A tyrosine on a helix of TusB, with a phenylalanine and a valine about one turn further along, marks the site studied here. The target is the sulfurtransferase complex subunit TusB from a Methylococcales bacterium, and the binder is a nanobody of 112 residues. All structures and changes in binding come from a computational model that judges predicted interfaces, and none is measured.

The target sequence: MLHIIAQSPIDSAIFQRIGAGDDVLFLDKAVLNLLEKGLLSEVLRSLLVEYQFFALADDLDVRGISSSELLQGITVITYSDFVNLTVKNSLIQTWS

The starting nanobody: EVQLVESGGGLVQAGGSLRLSCVASGIKGEMLFMAWYRQPPGNERDWVATIFREREYYADSVKGRFTVSRDNAKNTLYLQMNSLEPEDTATYYCWDILDSIWGQGTLVTVSS

The predicted pose of the binder on its target:
Amino acid sequence: MLHIIAQSPIDSAIFQRIGAGDDVLFLDKAVLNLLEKGLLSEVLRSLLVEYQFFALADDLDVRGISSSELLQGITVITYSDFVNLTVKNSLIQTWS
Amino acid sequence: EVQLVESGGGLVQAGGSLRLSCVASGIKGEMLFMAWYRQPPGNERDWVATIFREREYYADSVKGRFTVSRDNAKNTLYLQMNSLEPEDTATYYCWDILDSIWGQGTLVTVSS
């Protein structure tokens, strides 16, 4: 299942809905949740052990965020990679 | 609330063309993250094309024959289908990613 997060701050209820093998993509202002100095960094760091977290490169670039400012384990992806995630996953849920 | 309605499907001979429309209602902004999928008879739903902001992406099977586009003034997503083949026979669905909604579909039948 693909979870798309476009809200900031995120609803913590999403953390209970992420299952094994799920992909989580942060886009738009939601990429701010992935900063290593962010409020949710400790929770997200623990989830990164089990889940694949992605950030859209264009949304980082427009905000002047470099990959070195993100939590370790975040995969920065292109629009092409985003399309591939939407094709790979038969179920998609958006939080916006 | 957002609703999507597809139209433009029908029966067409191989080599022909059709233009599908997906009209959105209840949207408060632009149709930034939209896609077309299709479901051939008796098969699973397959990805066709995606428009993300200003970028277009296509499945290999339709590349060069299909074009996705958007008219924000009319809140309409289009799929121009050229050089149609019998394998393109399917129900075509539009999908709004950020609103998590699908349209009801429009049937395209391509005869040999």

Residues are numbered sequentially along each chain, without an antibody numbering scheme. The landmark tyrosine is the target's Y79, on a helix that also carries S80, F82, V83, T86 and V87. The target's acidic D58 and D59 lie nearby, and its strands contribute I4, L27, L56, I92 and T94. In the starting model, the binder meets the helix through CDR1, CDR2 and the framework residues Y37 and W47, while CDR3 reaches the strand bearing I92 and T94.

Each step edits the incumbent, the best design so far, and is compared with it. The starting nanobody is the first incumbent.

Step 1. What happens when the binder takes Y57→R in CDR2 and L98→Q in CDR3?

Prediction: The pair is expected to hurt badly. In the incumbent, Y57 lies against the target's Y79, S80 and V83, and L98 touches the target's T94. The model cannot place the variant reliably, so there are no new contacts to read. Both edits put a strongly polar group where a ring or a hydrocarbon chain sat, which may spoil the packing, but this step cannot divide the blame. Neither is kept.

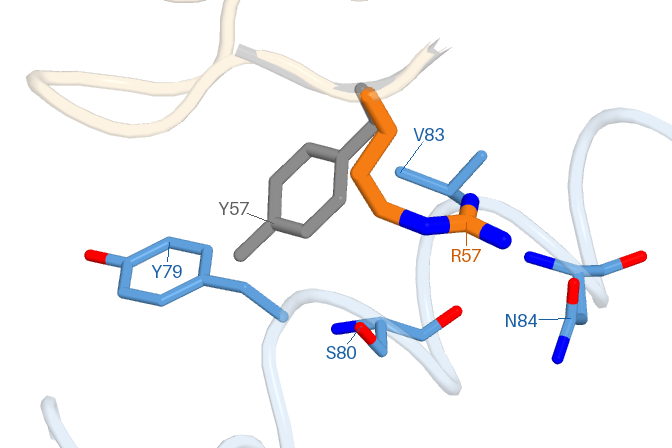
Y57→R, with the variant laid onto the incumbent's pose, showing the old side chain in gray, the new one in orange and the target's Y79, S80, V83 and N84 in blue. Dashes in these pictures mark polar contacts in a single prediction; the text goes by what most predictions agree on, which may be fewer bonds.

Step 2. How does the binder fare with L98→F in CDR3?

Prediction: This edit is expected to hurt. The leucine rests against the target's T94, and with phenylalanine the binding geometry becomes uncertain. The side chain is still hydrophobic, but it is larger and more rigid, and it may not fit the way this incumbent presents CDR3. Leucine stays.

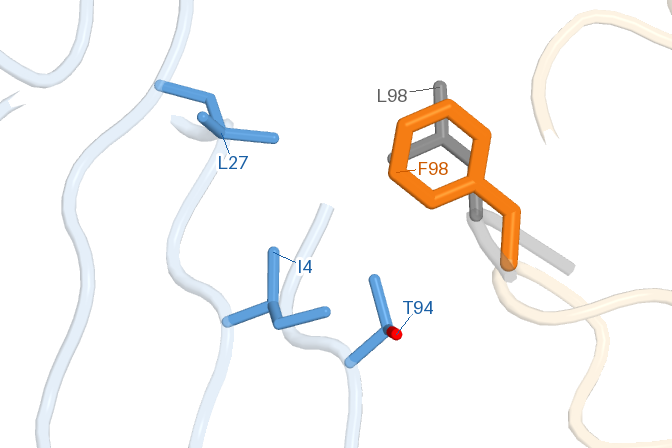
L98→F beside the target's I4, L27 and T94.

Step 3. What follows from S100→D, further along CDR3?

Prediction: Binding is expected to suffer. The binder's S100 hydrogen-bonds to the target's T94, including its backbone, whereas the aspartate variant has no dependable placement. A serine hydroxyl can both donate and accept hydrogen bonds. A charged aspartate can only accept them and is costly to remove from water, so it plausibly makes a poorer partner for this strand. The edit is dropped.

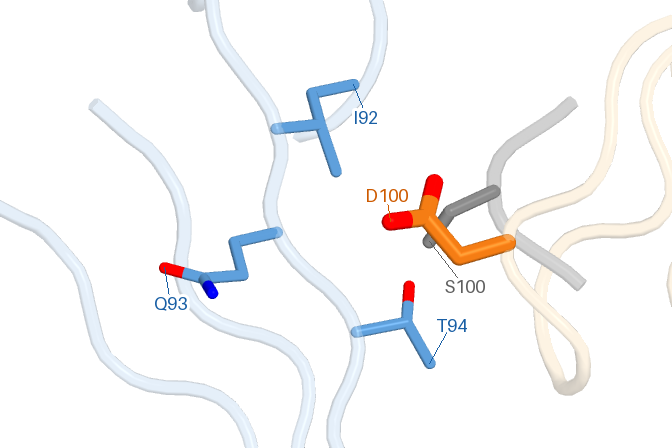
S100→D beside the target's I92, Q93 and T94.

Step 4. Suppose the binder takes F33→Y in CDR1 together with R53→S in CDR2. What results?

Prediction: Together they are expected to hurt a great deal. Before the edits, the binder's F33 presses against the target's F82, while R53 forms a salt bridge with the target's D59 and both hydrogen-bonds to and leans on Y79. Afterwards the model finds no convincing complex. Serine has neither the charge nor the reach of arginine, and tyrosine brings a hydroxyl to a nonpolar contact. Either could be responsible, and both are discarded.

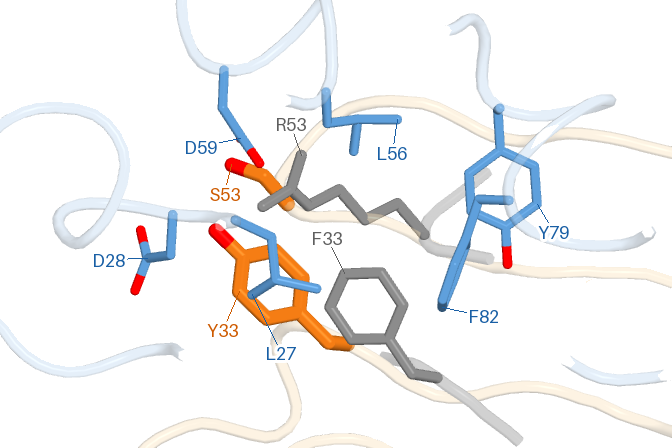
F33→Y and R53→S among the target's L27, D28, L56, D59, Y79 and F82.

Step 5. What does W95→I do in CDR3?

Prediction: The model expects it to hurt. The binder's W95 lies against the target's I92, and the isoleucine variant cannot be positioned with confidence. Both side chains are hydrophobic, so the likely problem is size or shape: a short branched chain cannot cover the same surface as a broad indole ring. Tryptophan remains.

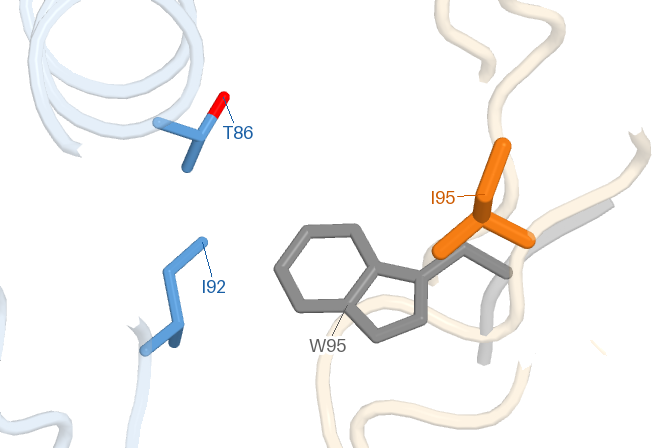
W95→I near the target's T86 and I92.

Step 6. How do F52→Y in CDR2 and L98→N in CDR3 compare with the incumbent?

Prediction: They are expected to hurt severely. The binder's F52 nestles among the target's Y79, F82 and V83, and L98 meets T94. With both replaced, no trustworthy arrangement emerges. Each edit adds polarity to a packing contact, and a buried polar group is costly unless it finds a hydrogen-bond partner. That is a possible cause at either position, and the incumbent stands.

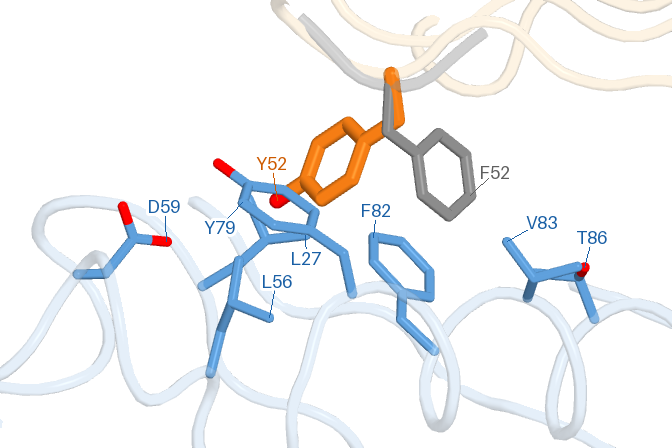
F52→Y, with the variant laid onto the incumbent's pose, among the target's L27, L56, D59, Y79, F82, V83 and T86.

Step 7. What is the effect of Y57→R by itself?

Prediction: Alone, it is expected to hurt heavily. The tyrosine's contacts with the target's Y79, S80 and V83 give way to an unresolved binding mode. This stretch of helix is uncharged and partly hydrophobic, and probably offers little to compensate a positive charge held against it. The edit is enough to account for step 1, which therefore says little about glutamine at binder position 98. It is rejected.

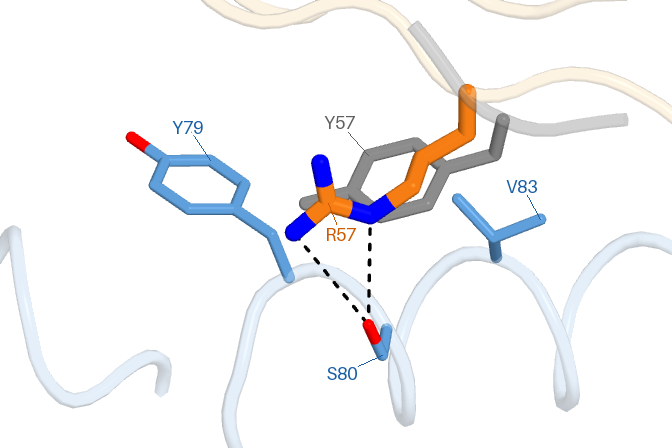
Y57→R facing the target's Y79, S80 and V83.

Step 8. And what about Y57→M at the same position?

Prediction: Little difference is expected. Methionine touches the same target residues as tyrosine did: Y79, S80 and V83. Set beside the arginine result, this suggests that the position needs an uncharged side chain able to cover the helix, and that an aromatic ring is optional. With no clear gain, the incumbent keeps Y57.

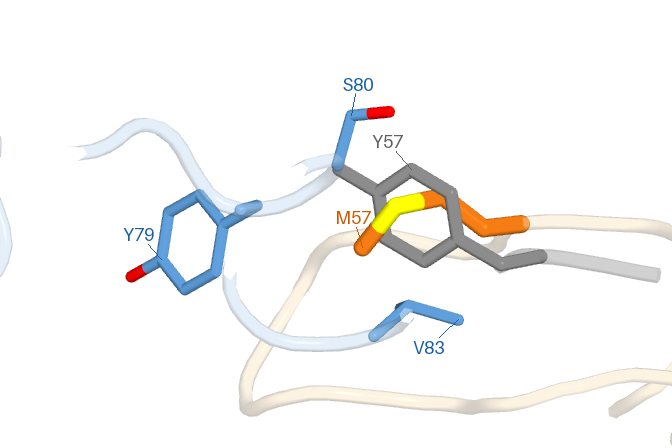
Y57→M facing the target's Y79, S80 and V83.

Step 9. Where does L98→E in CDR3 leave the design?

Prediction: It is expected to hurt sharply. Leucine's contact with the target's T94 is replaced by a complex the model cannot settle. The loss is greater than with phenylalanine in step 2, which suggests that a negative charge is harder to accommodate here than extra hydrophobic bulk. The edit is not carried forward.

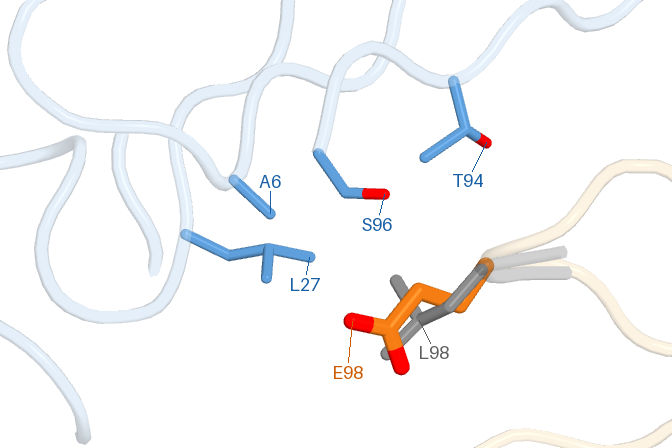
L98→E, with the variant laid onto the incumbent's pose, near the target's A6, L27, T94 and S96.

Step 10. What comes of T50→I in CDR2?

Prediction: This is expected to hurt greatly. The binder's T50 sits against the target's V83, and with isoleucine no reliable docking is found. A more hydrophobic neighbor might seem to suit a valine, so the contact alone does not explain the result. The space may be too tight for the larger side chain, or the threonine hydroxyl may support the binder's own structure. Threonine is retained.

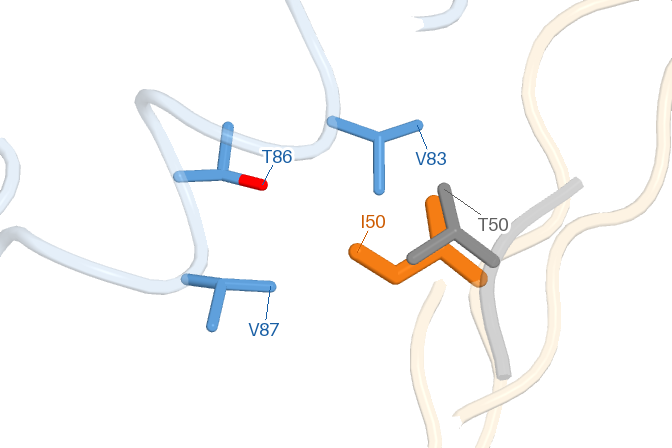
T50→I near the target's V83, T86 and V87.

Step 11. How does F33→I in CDR1 turn out?

Prediction: The edit is expected to help. Isoleucine keeps the contact that phenylalanine made with the target's F82. Nearby, the binder's F52 gains a contact with the target's L56 and gives up the one with V83. A smaller nonpolar side chain at position 33 may let the neighboring rings settle more comfortably. The design with I33 becomes the incumbent.

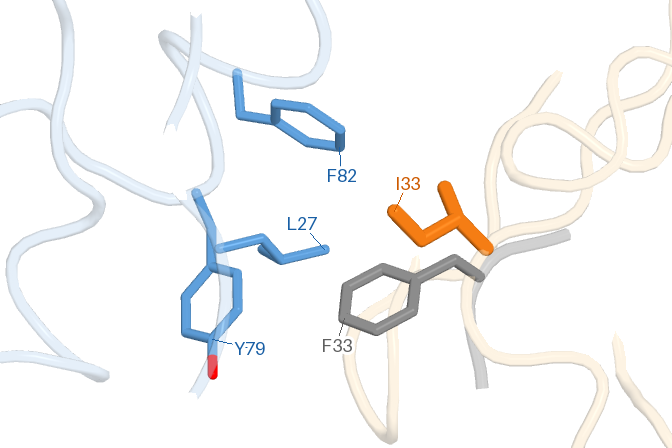
F33→I beside the target's L27, Y79 and F82.

Step 12. What happens with R53→Y and Y57→F, both in CDR2?

Prediction: A large loss is expected from this pair. In the incumbent, R53 bridges to the target's D59 and engages Y79, while Y57 covers Y79, S80 and V83. The variant's position on the target is left in doubt. Since methionine is tolerated at binder position 57, the loss of the arginine and its salt bridge is the likelier cause, though the step does not isolate it. Both edits are set aside.

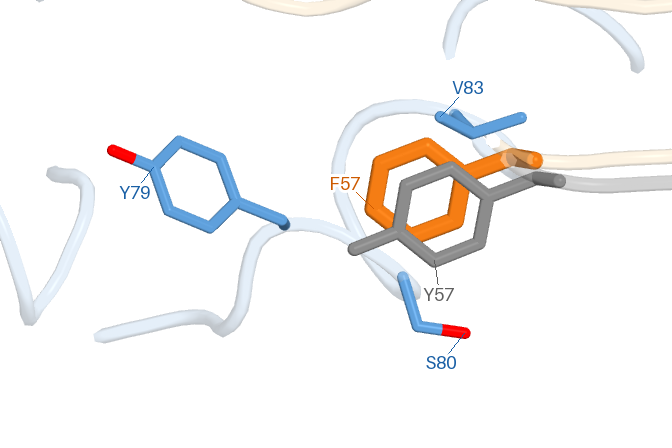
Y57→F facing the target's Y79, S80 and V83.

Step 13. What if CDR2 instead takes F52→Y and R55→A?

Prediction: The combination is expected to hurt. Here the model does place the binder, in a shifted pose. F52 touched the target's L56, Y79 and F82; the new tyrosine keeps L56 and Y79, leaves F82, reaches L27 and D59, and hydrogen-bonds to D59. R55 formed a salt bridge with the target's D58 and rested on Y79, whereas alanine makes no lasting contact.

The shift spreads. The binder's L32 meets the target's D28, and its T50 moves from V83 to Y79, forming a hydrogen bond there. Meanwhile the binder's W47 loses V87, and R53 loses its hydrogen bond to Y79. The new contacts apparently fail to repay the lost salt bridge and the looser hold on the helix's nonpolar face. Neither edit can be blamed separately, and neither is kept.

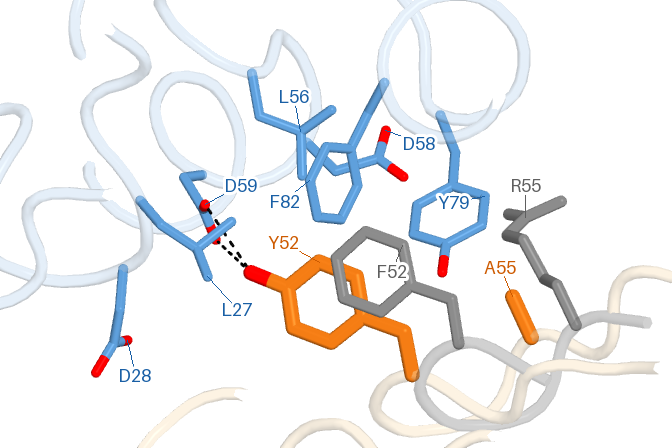
F52→Y and R55→A among the target's L27, D28, L56, D58, D59, Y79 and F82.

Step 14. How does the incumbent respond to I33→M in CDR1 and Y57→W in CDR2?

Prediction: These edits are expected to help. Where isoleucine touched only the target's F82, the longer, flexible methionine also reaches V83 and T86. Tryptophan preserves the tyrosine's contacts with Y79, S80 and V83 and adds a hydrogen bond to S80, for which its ring NH is a natural donor. Both plausibly improve the fit along the helix, though their shares cannot be separated. The new incumbent carries M33 and W57.

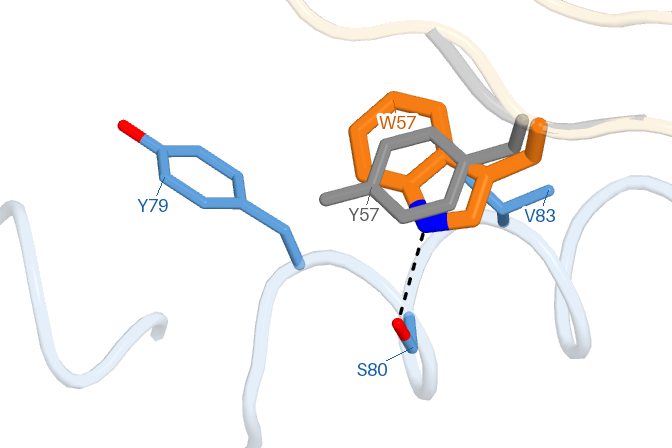
Y57→W facing the target's Y79, S80 and V83.

Step 15. With M33 and W57 in place, what does T50→I do?

Prediction: Once again it is expected to hurt badly. Threonine still touches the target's V83, and the isoleucine variant again lacks a credible placement. The same result in two backgrounds strengthens the inference that this position needs threonine's small size or its hydroxyl. T50 stays.

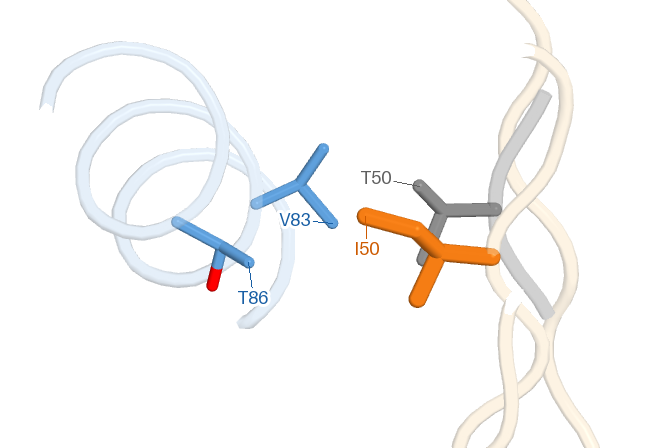
T50→I near the target's V83 and T86.

Step 16. What is the result of R53→N in CDR2 with S100→E in CDR3?

Prediction: The model expects these to hurt a great deal. The incumbent's R53 holds its salt bridge to the target's D59 and its contacts with Y79, and S100 now hydrogen-bonds to the backbone of the target's I92. The variant yields no well-defined complex. Asparagine is short and neutral, so it cannot replace the salt bridge, and glutamate introduces the same charge that fared poorly in step 3. Either or both may contribute, and the incumbent is unchanged.

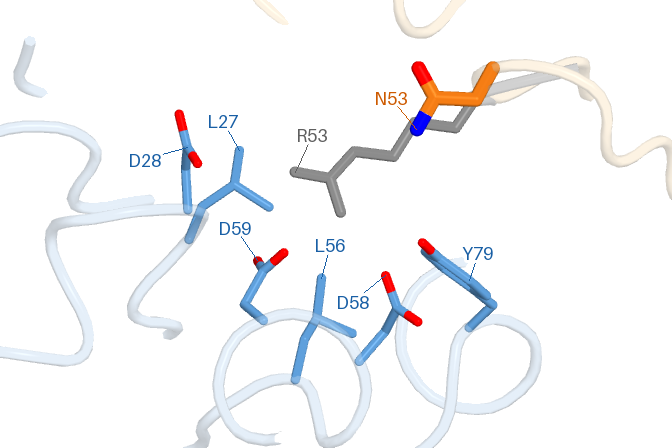
R53→N, with the variant laid onto the incumbent's pose, near the target's L27, D28, L56, D58, D59 and Y79.

Step 17. How does L98→F fare in the present incumbent?

Prediction: This time it is expected to help. The binder's L98 now lies against the target's I4 and L27, with a backbone hydrogen bond to T94. Phenylalanine keeps all of this and also rests against T94, while the binder's F52 loses touch with the target's L56.

The same edit hurt in step 2, when the leucine touched only T94. The intervening edits at binder positions 33 and 57 seem to have seated CDR3 so that this side chain faces a hydrophobic patch with room for a ring. F98 is kept.

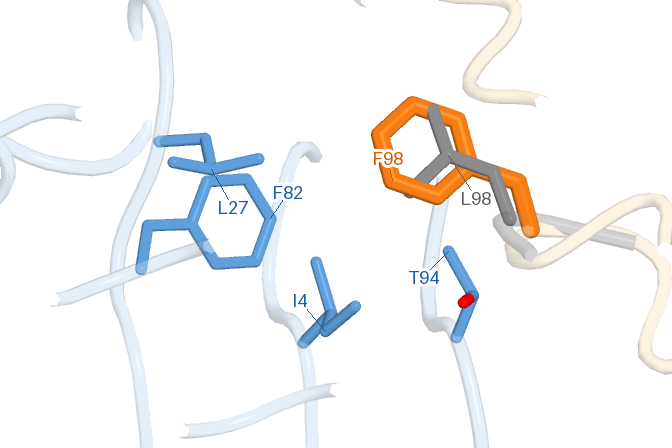
L98→F among the target's I4, L27, F82 and T94.

This incumbent is the best design overall. It differs from the start by F33→M (by way of isoleucine), Y57→W and L98→F. Its interface is modelled with confidence, and it is predicted to bind far better than the starting nanobody.

Its sequence: EVQLVESGGGLVQAGGSLRLSCVASGIKGEMLMMAWYRQPPGNERDWVATIFREREWYADSVKGRFTVSRDNAKNTLYLQMNSLEPEDTATYYCWDIFDSIWGQGTLVTVSS

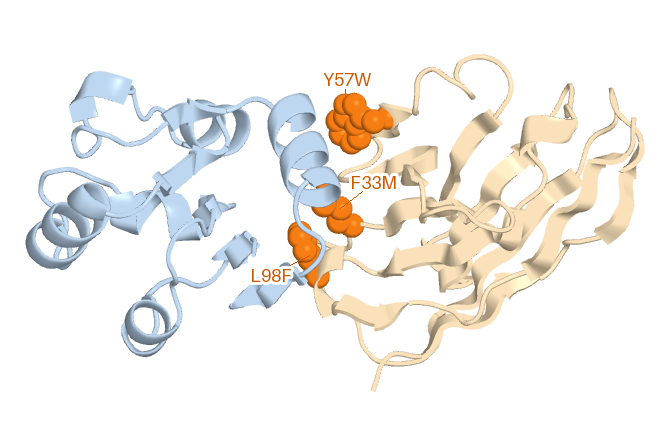
The whole final complex, with the target in pale blue, the binder in pale orange and the side chains that differ from the start as orange spheres.

For this target, the predictions favor covering the helix from Y79 to V87 with uncharged, mostly nonpolar side chains. Binder position 33 does best with an aliphatic residue against the target's F82, and the best design uses methionine. Position 57 suits a large neutral side chain, with tryptophan also supplying a hydrogen bond to the target's S80. The binder's F52 lies against Y79 and F82, W47 covers V83 and V87, and the small T50 fits beside V83.

At the acidic edge, they favor keeping the binder's R53, which pairs with the target's D59 and engages Y79. Every variant lacking it fares far worse, although each carries a second edit. The case for R55 is weaker, since it still touches Y79 in the best design but no longer bridges to D58.

On the strands, they favor the binder's W95 against the target's I92 and a hydrophobic residue at position 98 against I4, L27 and T94. Phenylalanine is preferred there only once M33 and W57 are present, so an edit that hurts in one background can be worth revisiting in another. The choices to avoid, on these predictions, are arginine at binder position 57, acidic residues at 98 or 100, and isoleucine at 50 or 95.